The target was a TPR-repeat protein from Methanothrix harundinacea.

Target sequence: MKRPSEALDCYDVAAGIDPTDGAVWRNRGTILQSLGRLEEAVESYDRALAIDPASADLWYIRGTALDGLMRHEEAIESYDSALAINPGDARSWNRKGDAFYKLGQHRKAVECYDKFIELSSR

Starting minibinder sequence: MSEKDLSPEEKEFLKEIKEVLKLLKKNPDEAVEKLEKIGKVPDALKELIKKSKNYSSFIKRLNKKWKNLSDEEKIIIAKIIALLQ

Co-folded model of the target and the binder:
Amino acid sequence: MKRPSEALDCYDVAAGIDPTDGAVWRNRGTILQSLGRLEEAVESYDRALAIDPASADLWYIRGTALDGLMRHEEAIESYDSALAINPGDARSWNRKGDAFYKLGQHRKAVECYDKFIELSSR
Amino acid sequence: MSEKDLSPEEKEFLKEIKEVLKLLKKNPDEAVEKLEKIGKVPDALKELIKKSKNYSSFIKRLNKKWKNLSDEEKIIIAKIIALLQ
Repeated sequence: MKRPSEALDCYDVAAGIDPTDGAVWRNRGTILQSLGRLEEAVESYDRALAIDPASADLWYIRGTALDGLMRHEEAIESYDSALAINPGDARSWNRKGDAFYKLGQHRKAVECYDKFIELSSR
Repeated sequence: MSEKDLSPEEKEFLKEIKEVLKLLKKNPDEAVEKLEKIGKVPDALKELIKKSKNYSSFIKRLNKKWKNLSDEEKIIIAKIIALLQ
């Protein structure tokens, strides 16, 4: 597929064939996110998480879409779910810090960045 | 990363620093030469890069010095490091 909208059409067909395939919903969400359709992306990620709630990567990506919607408290909750599964994920610590920073909670942001730098130095 | 939160000057600065840090991995001497042309680099970060002969030693030195940085310095440097991830 050469274009995001064509990729989206293919994932819509695939979801119609097997709506219990979590990878289809995740991939649909990433295409929607690339198109700036962030509410629909979060909905797709939620469907993928209903199938496989133990995916740190899915929680992380959901958090990034929520940050794009300026829903930073919800994004932090999503990053916390990712960190509960994989506490060594430097990306989630960094994004959680960014979300706190955007909420004006700079001290909490720095606490997250402390972990981010520590993990990046390993 | 939300680039919408950055001024054009901040975007250019971060892009130049990202290139320097990528060069540390490949060609440290060229990285130091390029760093010295940027002119706006905080002295603490410039010193850390100059003392480091590769990215691995740079990130370890940064971690050791990290608690001594101000909150504002930590926020800026974390954003720079995230761009390399």

All structures and outcomes described here came from computational prediction, with none measured in an assay.

Against the target, the D71S/A78F variant was predicted to perform far worse than the starting design, which remained the working design. In the binder's fifth helix, Asp71 had formed a salt bridge with target Arg107, and Ala78 had rested against target Tyr113 and Phe116. The variant could not be placed reliably, so lost charge pairing and crowding by phenylalanine were only possible explanations.

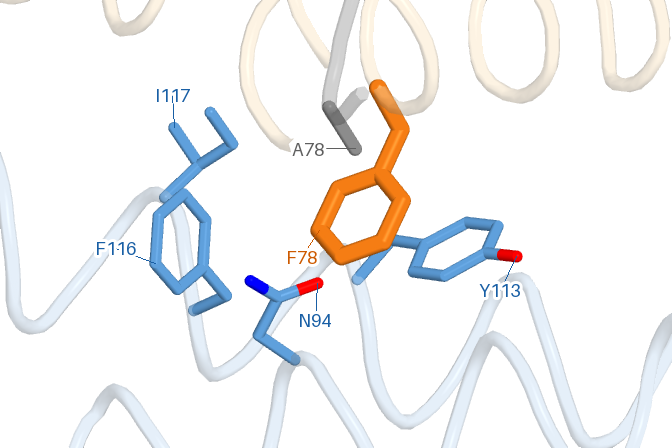
A78F near target Asn94, Tyr113, Phe116 and Ile117, with the old side chain gray, the new one orange and target residues blue. In every panel, a dashed line is a polar contact in that particular model; only those that persist from model to model count as bonds in the text.

When D5E/K60E/Q85M was modeled, the complex was destabilized. The binder's loop residue Asp5 had paired with target Lys102, but glutamate kept the charge without keeping the salt bridge. Glu60 lost the lysine's faint contact with target Ser121. At the binder's C-terminus, Gln85 had packed against target Phe116, whereas methionine only grazed target Ser120.

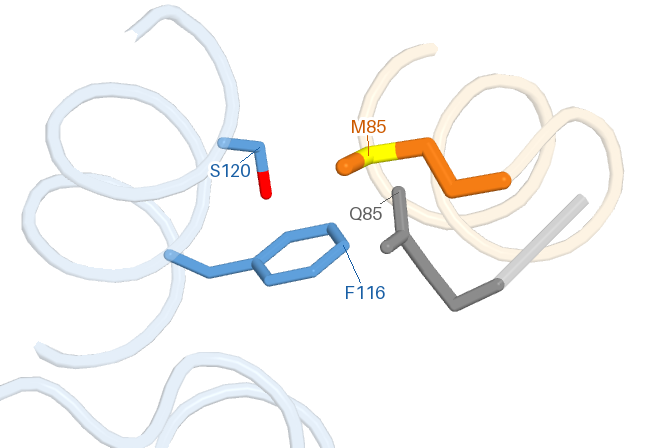
Q85M beside target Phe116 and Ser120.

After L62T/D71S/A82H, the binder showed a large loss in predicted affinity, and its position on the target became uncertain. Binder Leu62 and Ala82 had covered target Ile117 and Phe116, respectively. Polar replacements plausibly suited these hydrophobic partners less well, although the acid at binder position 71 was also removed.

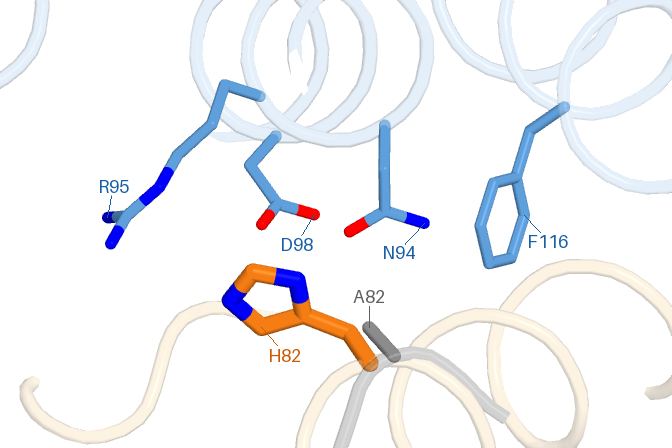
A82H near target Asn94, Arg95, Asp98 and Phe116.

The D71N/I81L variant was predicted to perform worse than the working design. Binder Asn71 still lay against target Val110 but, being neutral, lost the salt bridge to Arg107. Binder Ile81 had reached target Phe116 and Ile117, while leucine reached only Phe116. Binder Ala78 and Ala82 also stopped packing on that ring, suggesting that the helix sat differently.

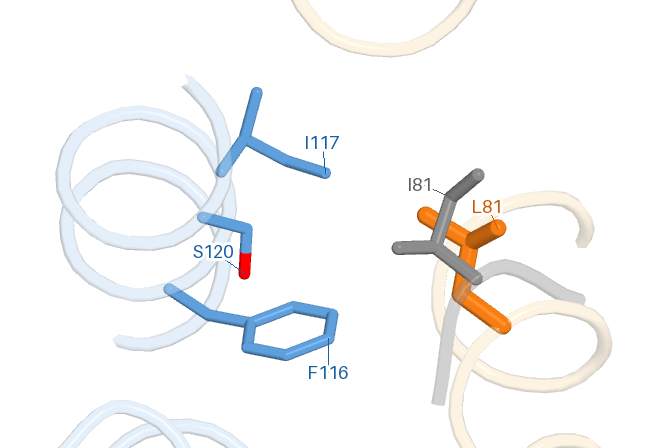
I81L beside target Phe116, Ile117 and Ser120.

Modeling N63I/K74F/I81L greatly destabilized the complex and left no dependable binding geometry. Binder Asn63, in the fourth helix, had hydrogen-bonded to target Ser121, and binder Lys74 had formed a salt bridge with target Asp114. Neither hydrophobic replacement could supply those polar interactions, which may have added to any cost of Leu81.

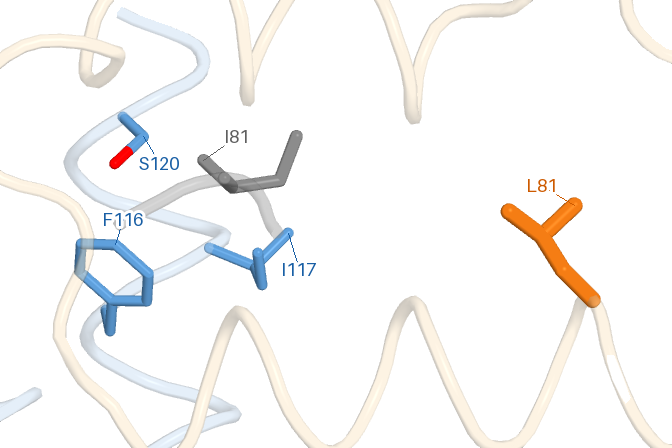
I81L, with the variant overlaid on the earlier design's pose, near target Phe116, Ile117 and Ser120.

After K60H/D71R, predicted affinity fell far below that of the working design. Binder Arg71 packed against target His106 and Val110, but placed a positive charge where aspartate had paired with target Arg107. That reversal seemed a likelier cause than binder His60, which gave up only a marginal contact, though binder Ile59 also slipped off target Ser120.

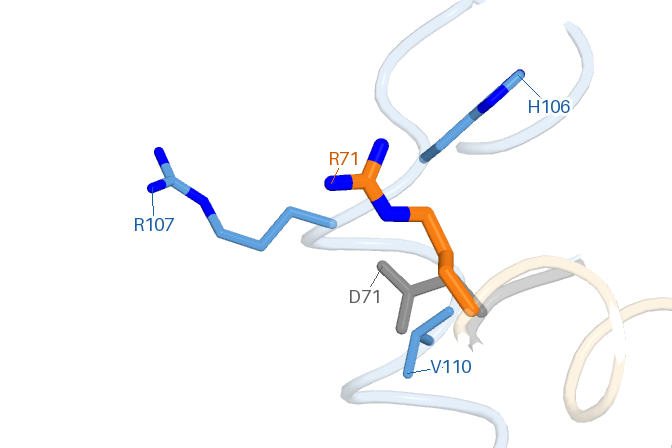
D71R beside target His106, Arg107 and Val110.

Against the target, the D5Y/A78Y variant was predicted to perform far worse, and no trustworthy arrangement emerged. Tyrosine at binder position 5 removed the charge that had engaged target Lys102. At position 78, it probably demanded more room than target Tyr113 and Phe116 allowed.

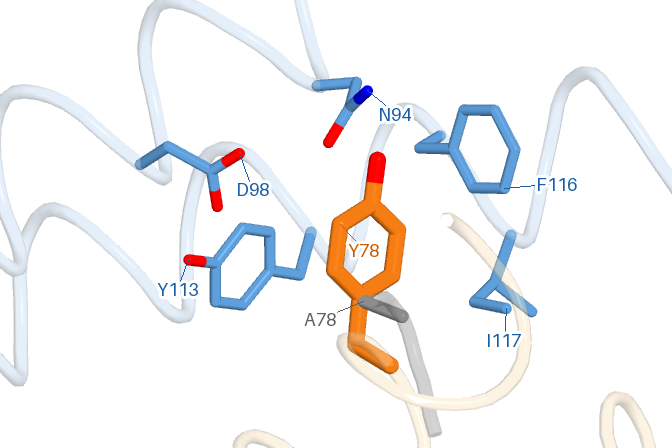
A78Y near target Asn94, Asp98, Tyr113, Phe116 and Ile117.

When K60Y/W66Y was modeled, the complex was strongly destabilized, with no well-defined placement of the binder. Binder Trp66 had spanned target Tyr113, Asp114 and Ile117 and hydrogen-bonded to Asp114. Tyrosine, with a smaller ring and a differently placed donor, may have been unable to fill both roles, but its effect was not separated from that of binder Tyr60.

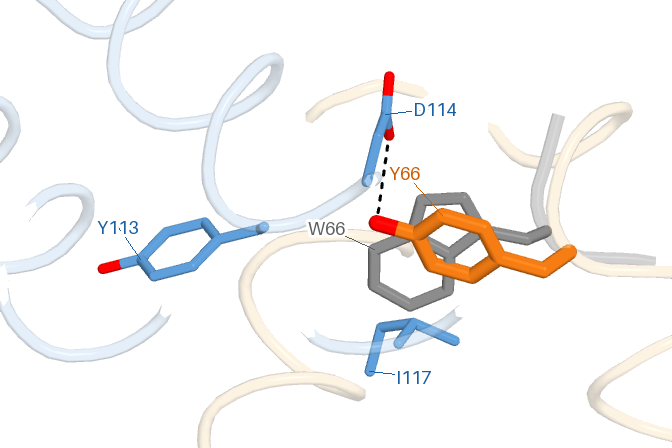
W66Y beside target Tyr113, Asp114 and Ile117.

After I59L/K79M/A82G, the binder showed a gain in predicted affinity, and this variant became the working design. Binder Leu59 retained the isoleucine's packing on target Ser120 and Ser121. Binder Lys79 had only brushed target Tyr101, whereas methionine packed against it, as suits a flexible nonpolar chain beside an aromatic ring. Binder Gly82 traded alanine's packing on target Phe116 for light contact with Asn94 and Phe116. Binder Met1 also settled on target Tyr101, and binder Ile75 reached target His106. Better coverage around Tyr101 was a plausible explanation, though no substitution could be credited alone.

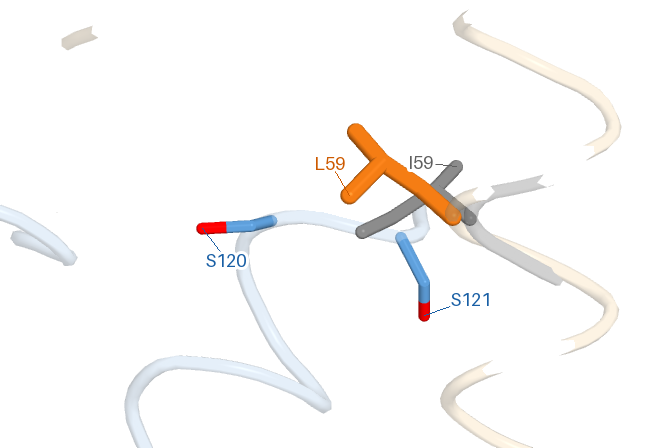
I59L beside target Ser120 and Ser121.

The K74R/G82N variant was predicted to perform far worse than the new working design, despite added contacts. Binder Asn82 hydrogen-bonded to target Asn94, which glycine had scarcely met. Binder Arg74 kept the salt bridge to target Asp114 and packed on Val110, but also approached target Arg107, where repulsion between like charges may have contributed.

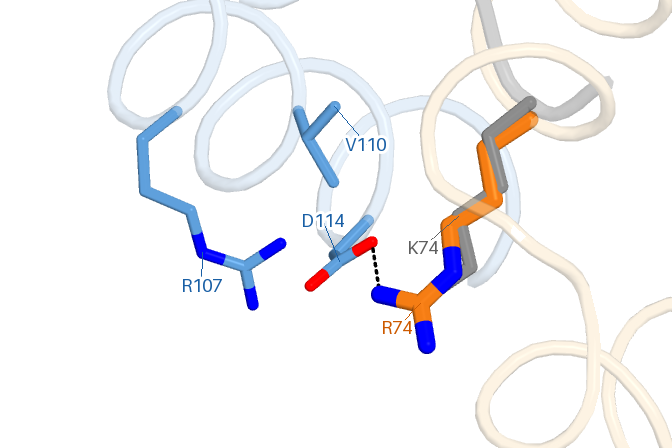
K74R beside target Arg107, Val110 and Asp114.

In the S2N/L59E model, the complex was destabilized. Binder Asn2, like the serine before it, stayed at the fringe near target Lys102. Binder Glu59 lost the leucine's packing on target Ser120 and Ser121, and binder Leu62 came away from target Ile117. A charged side chain was probably a poor cover for this uncharged stretch.

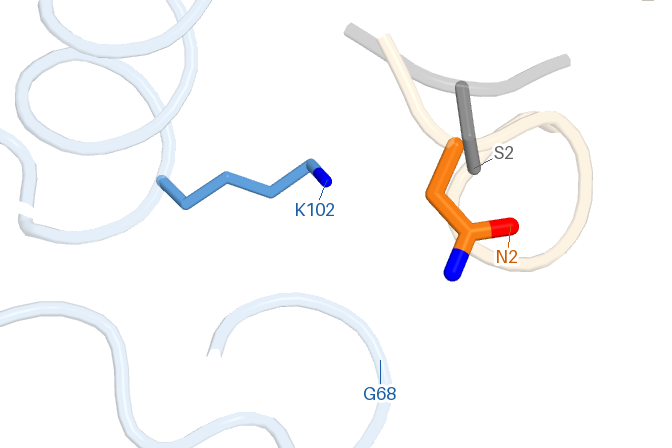
S2N near target Gly68 and Lys102.

After K60L/K74R/I75V, the binder lost predicted affinity. Binder Leu60 remained peripheral, and Arg74 again preserved the salt bridge to target Asp114. Binder Ile75 had lain among target Tyr101, His106, Val110 and Tyr113, but the shorter valine reached only the tyrosines, apparently underfilling the site. The hydrogen bond from binder Asn63 to target Ser121 also disappeared.

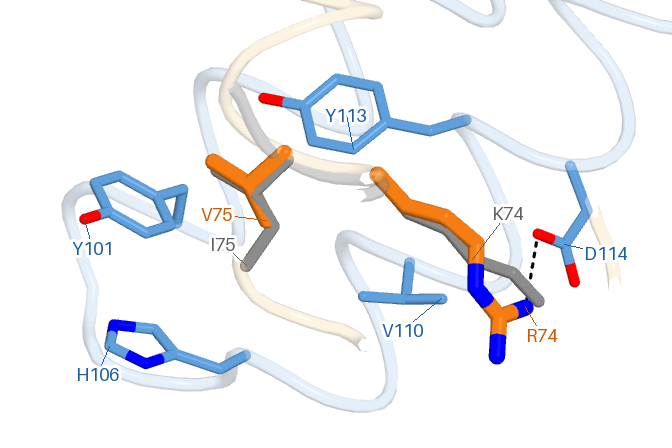
I75V and K74R near target Tyr101, His106, Val110, Tyr113 and Asp114.

Against the target, the M1I/A78E variant was predicted to perform far worse, and it could not be positioned with confidence. Binder Met1 had packed on target Tyr101 and made a backbone hydrogen bond to Asp98, an arrangement that isoleucine may have disturbed. Binder Glu78 brought both bulk and charge to the aromatic surface of target Tyr113 and Phe116, where burying an acid would likely be costly.

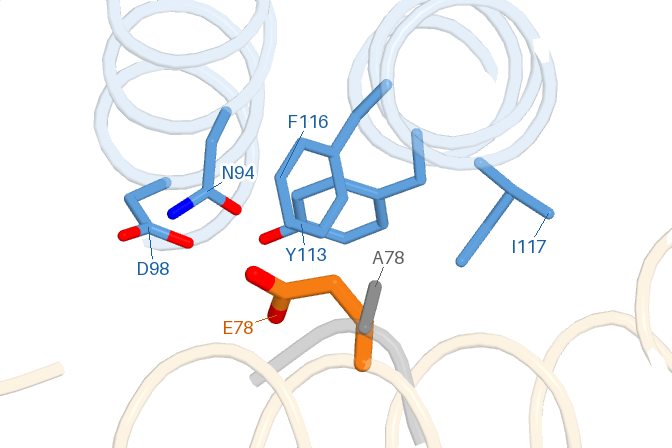
A78E near target Asn94, Asp98, Tyr113, Phe116 and Ile117.

When L14F/L83D was modeled, the complex was stabilized, and both substitutions were carried into the working design. Binder position 14 lay in the first helix and position 83 in the fifth. Neither touched the target consistently before or after, so the contacts did not explain the gain.

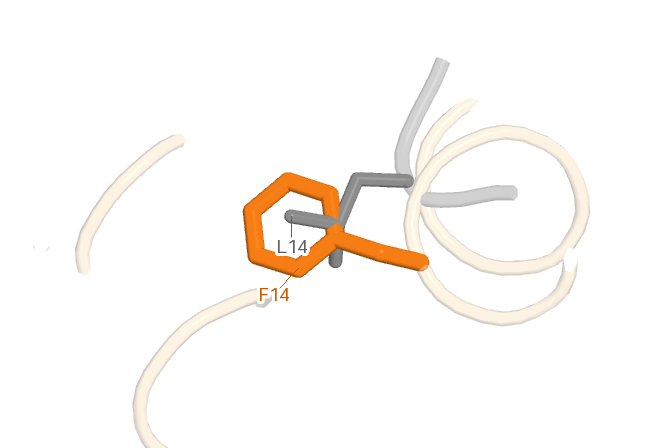
L14F, with no target residue close enough to be drawn.

After L6F/K74L/I75V, the binder showed a large drop in predicted affinity. Binder Phe6 lost the leucine's slight contact with target Tyr101, Leu74 could not form the salt bridge to target Asp114, and Val75 again fell short of target His106 and Val110. Binder Trp66 and Ala78 also lost packing on target Tyr113 and Phe116, respectively, suggesting a wider loosening of the interface.

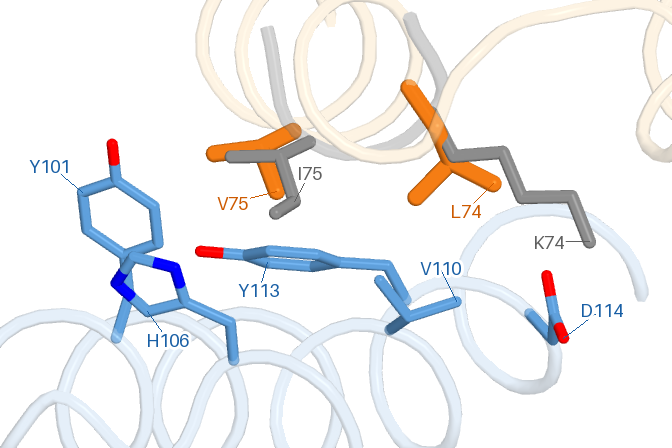
I75V and K74L near target Tyr101, His106, Val110, Tyr113 and Asp114.

The M1S/V32A/L35I variant was predicted to perform on par with the working design and was not retained. Binder Ser1 gave up methionine's packing on target Tyr101 for glancing contacts with Arg95, Asp98 and Lys102, while the backbone of binder Ala78 gained a hydrogen bond to target Asn94. Binder positions 32 and 35, in the second helix, stayed outside the interface. Met1 therefore appeared dispensable in this combination.

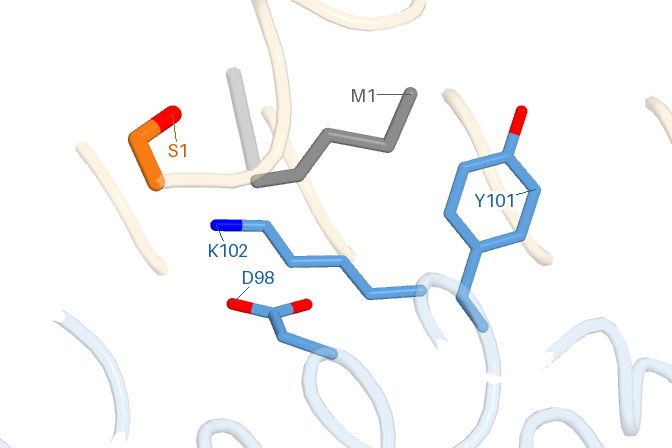
M1S near target Asp98, Tyr101 and Lys102.

With N63R/I81V, the modeled complex was destabilized. Binder Arg63 still lay against target Ser121 but lacked asparagine's hydrogen bond, and binder Leu59 lost its packing on target Ser120 and Ser121. Binder Val81 kept the isoleucine's contact with target Phe116, so the visible losses centered on the fourth helix, where arginine may have been too long.

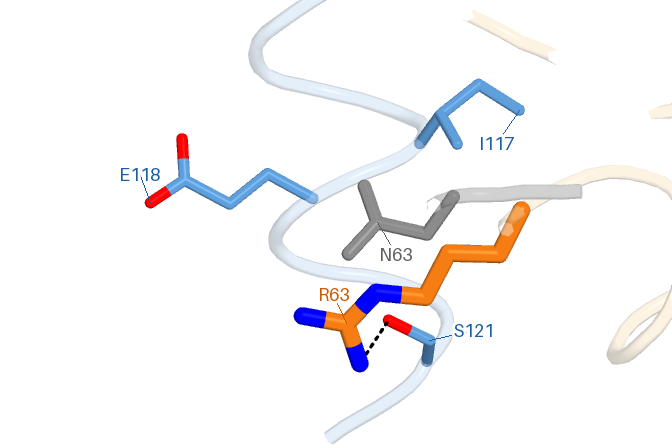
N63R near target Ile117, Glu118 and Ser121.

After N63H/A78W/M79F, predicted affinity declined sharply. Binder Trp78 kept alanine's aromatic partners, reached target Ile117 and hydrogen-bonded to target Asn94. However, binder His63 lost the hydrogen bond to target Ser121, and Phe79 retained target Tyr101 but not Tyr113, which methionine had also covered in the working design. Binder Leu59 and Leu62 lost their packing too, as though the larger side chains had propped the surfaces apart.

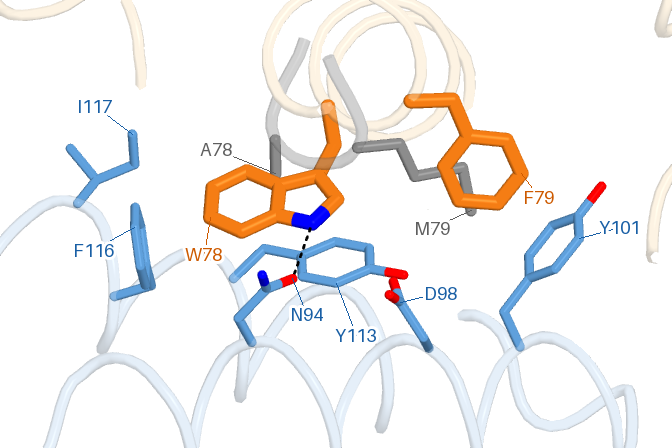
A78W and M79F near target Asn94, Asp98, Tyr101, Tyr113, Phe116 and Ile117.

Against the target, the K60R/A78L variant was predicted to perform far worse than the working design. Binder Arg60 made fuller contact with target Ser121 than lysine had, Leu78 kept alanine's packing on target Tyr113 and Phe116, and new backbone hydrogen bonds reached target Tyr101 and Asn94. These contacts did not account for the loss, although it matched the other variants that enlarged position 78.

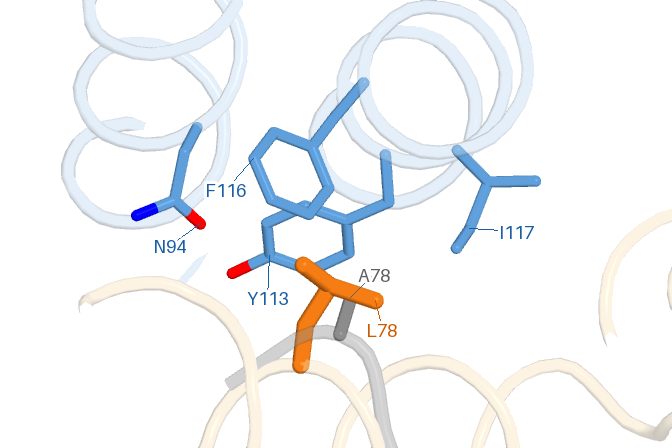
A78L near target Asn94, Tyr113, Phe116 and Ile117.

The best design overall carried L14F/I59L/K79M/A82G/L83D. It was predicted to bind far better than the starting design, with a confidently modeled interface.

Final sequence: MSEKDLSPEEKEFFKEIKEVLKLLKKNPDEAVEKLEKIGKVPDALKELIKKSKNYSSFLKRLNKKWKNLSDEEKIIIAMIIGDLQ

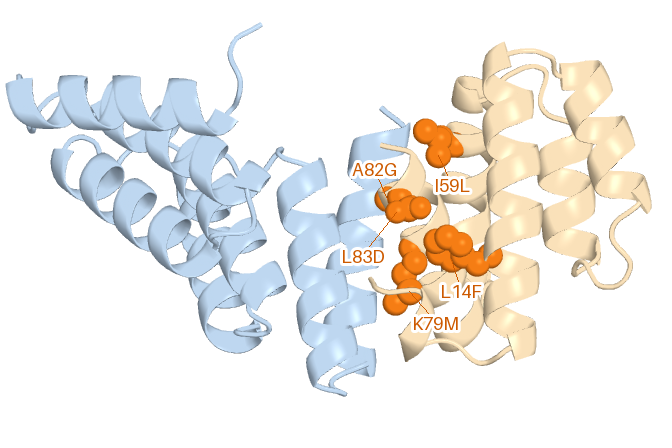
The final complex, with the target pale blue, the binder pale orange and side chains that differ from the start shown as orange spheres.

The predictions favored a binder whose fourth and fifth helices closely covered target Tyr101, Val110, Tyr113, Phe116 and Ile117. This called for tryptophan at binder position 66, nonpolar chains such as Leu62, Met79 and Ile81, and the full reach of isoleucine at 75. Leu59 and Gln85 covered the edges, at target Ser120 and Ser121 and at Phe116, respectively. The favored polar partners were binder Asp71 for target Arg107, binder Lys74 and the Trp66 ring nitrogen for target Asp114, and binder Asn63 for target Ser121.

Small residues were favored at binder positions 78 and 82, and every variant that replaced Ala78 with something larger fared far worse. The predictions also argued against neutralizing or reversing the charge at 71, replacing Lys74 even with arginine, shortening Ile75 or placing an acid at 59. Because substitutions were always made in combination, these preferences remained inferences. Added contacts alone did not signal higher predicted affinity, and positions outside the interface could still influence it.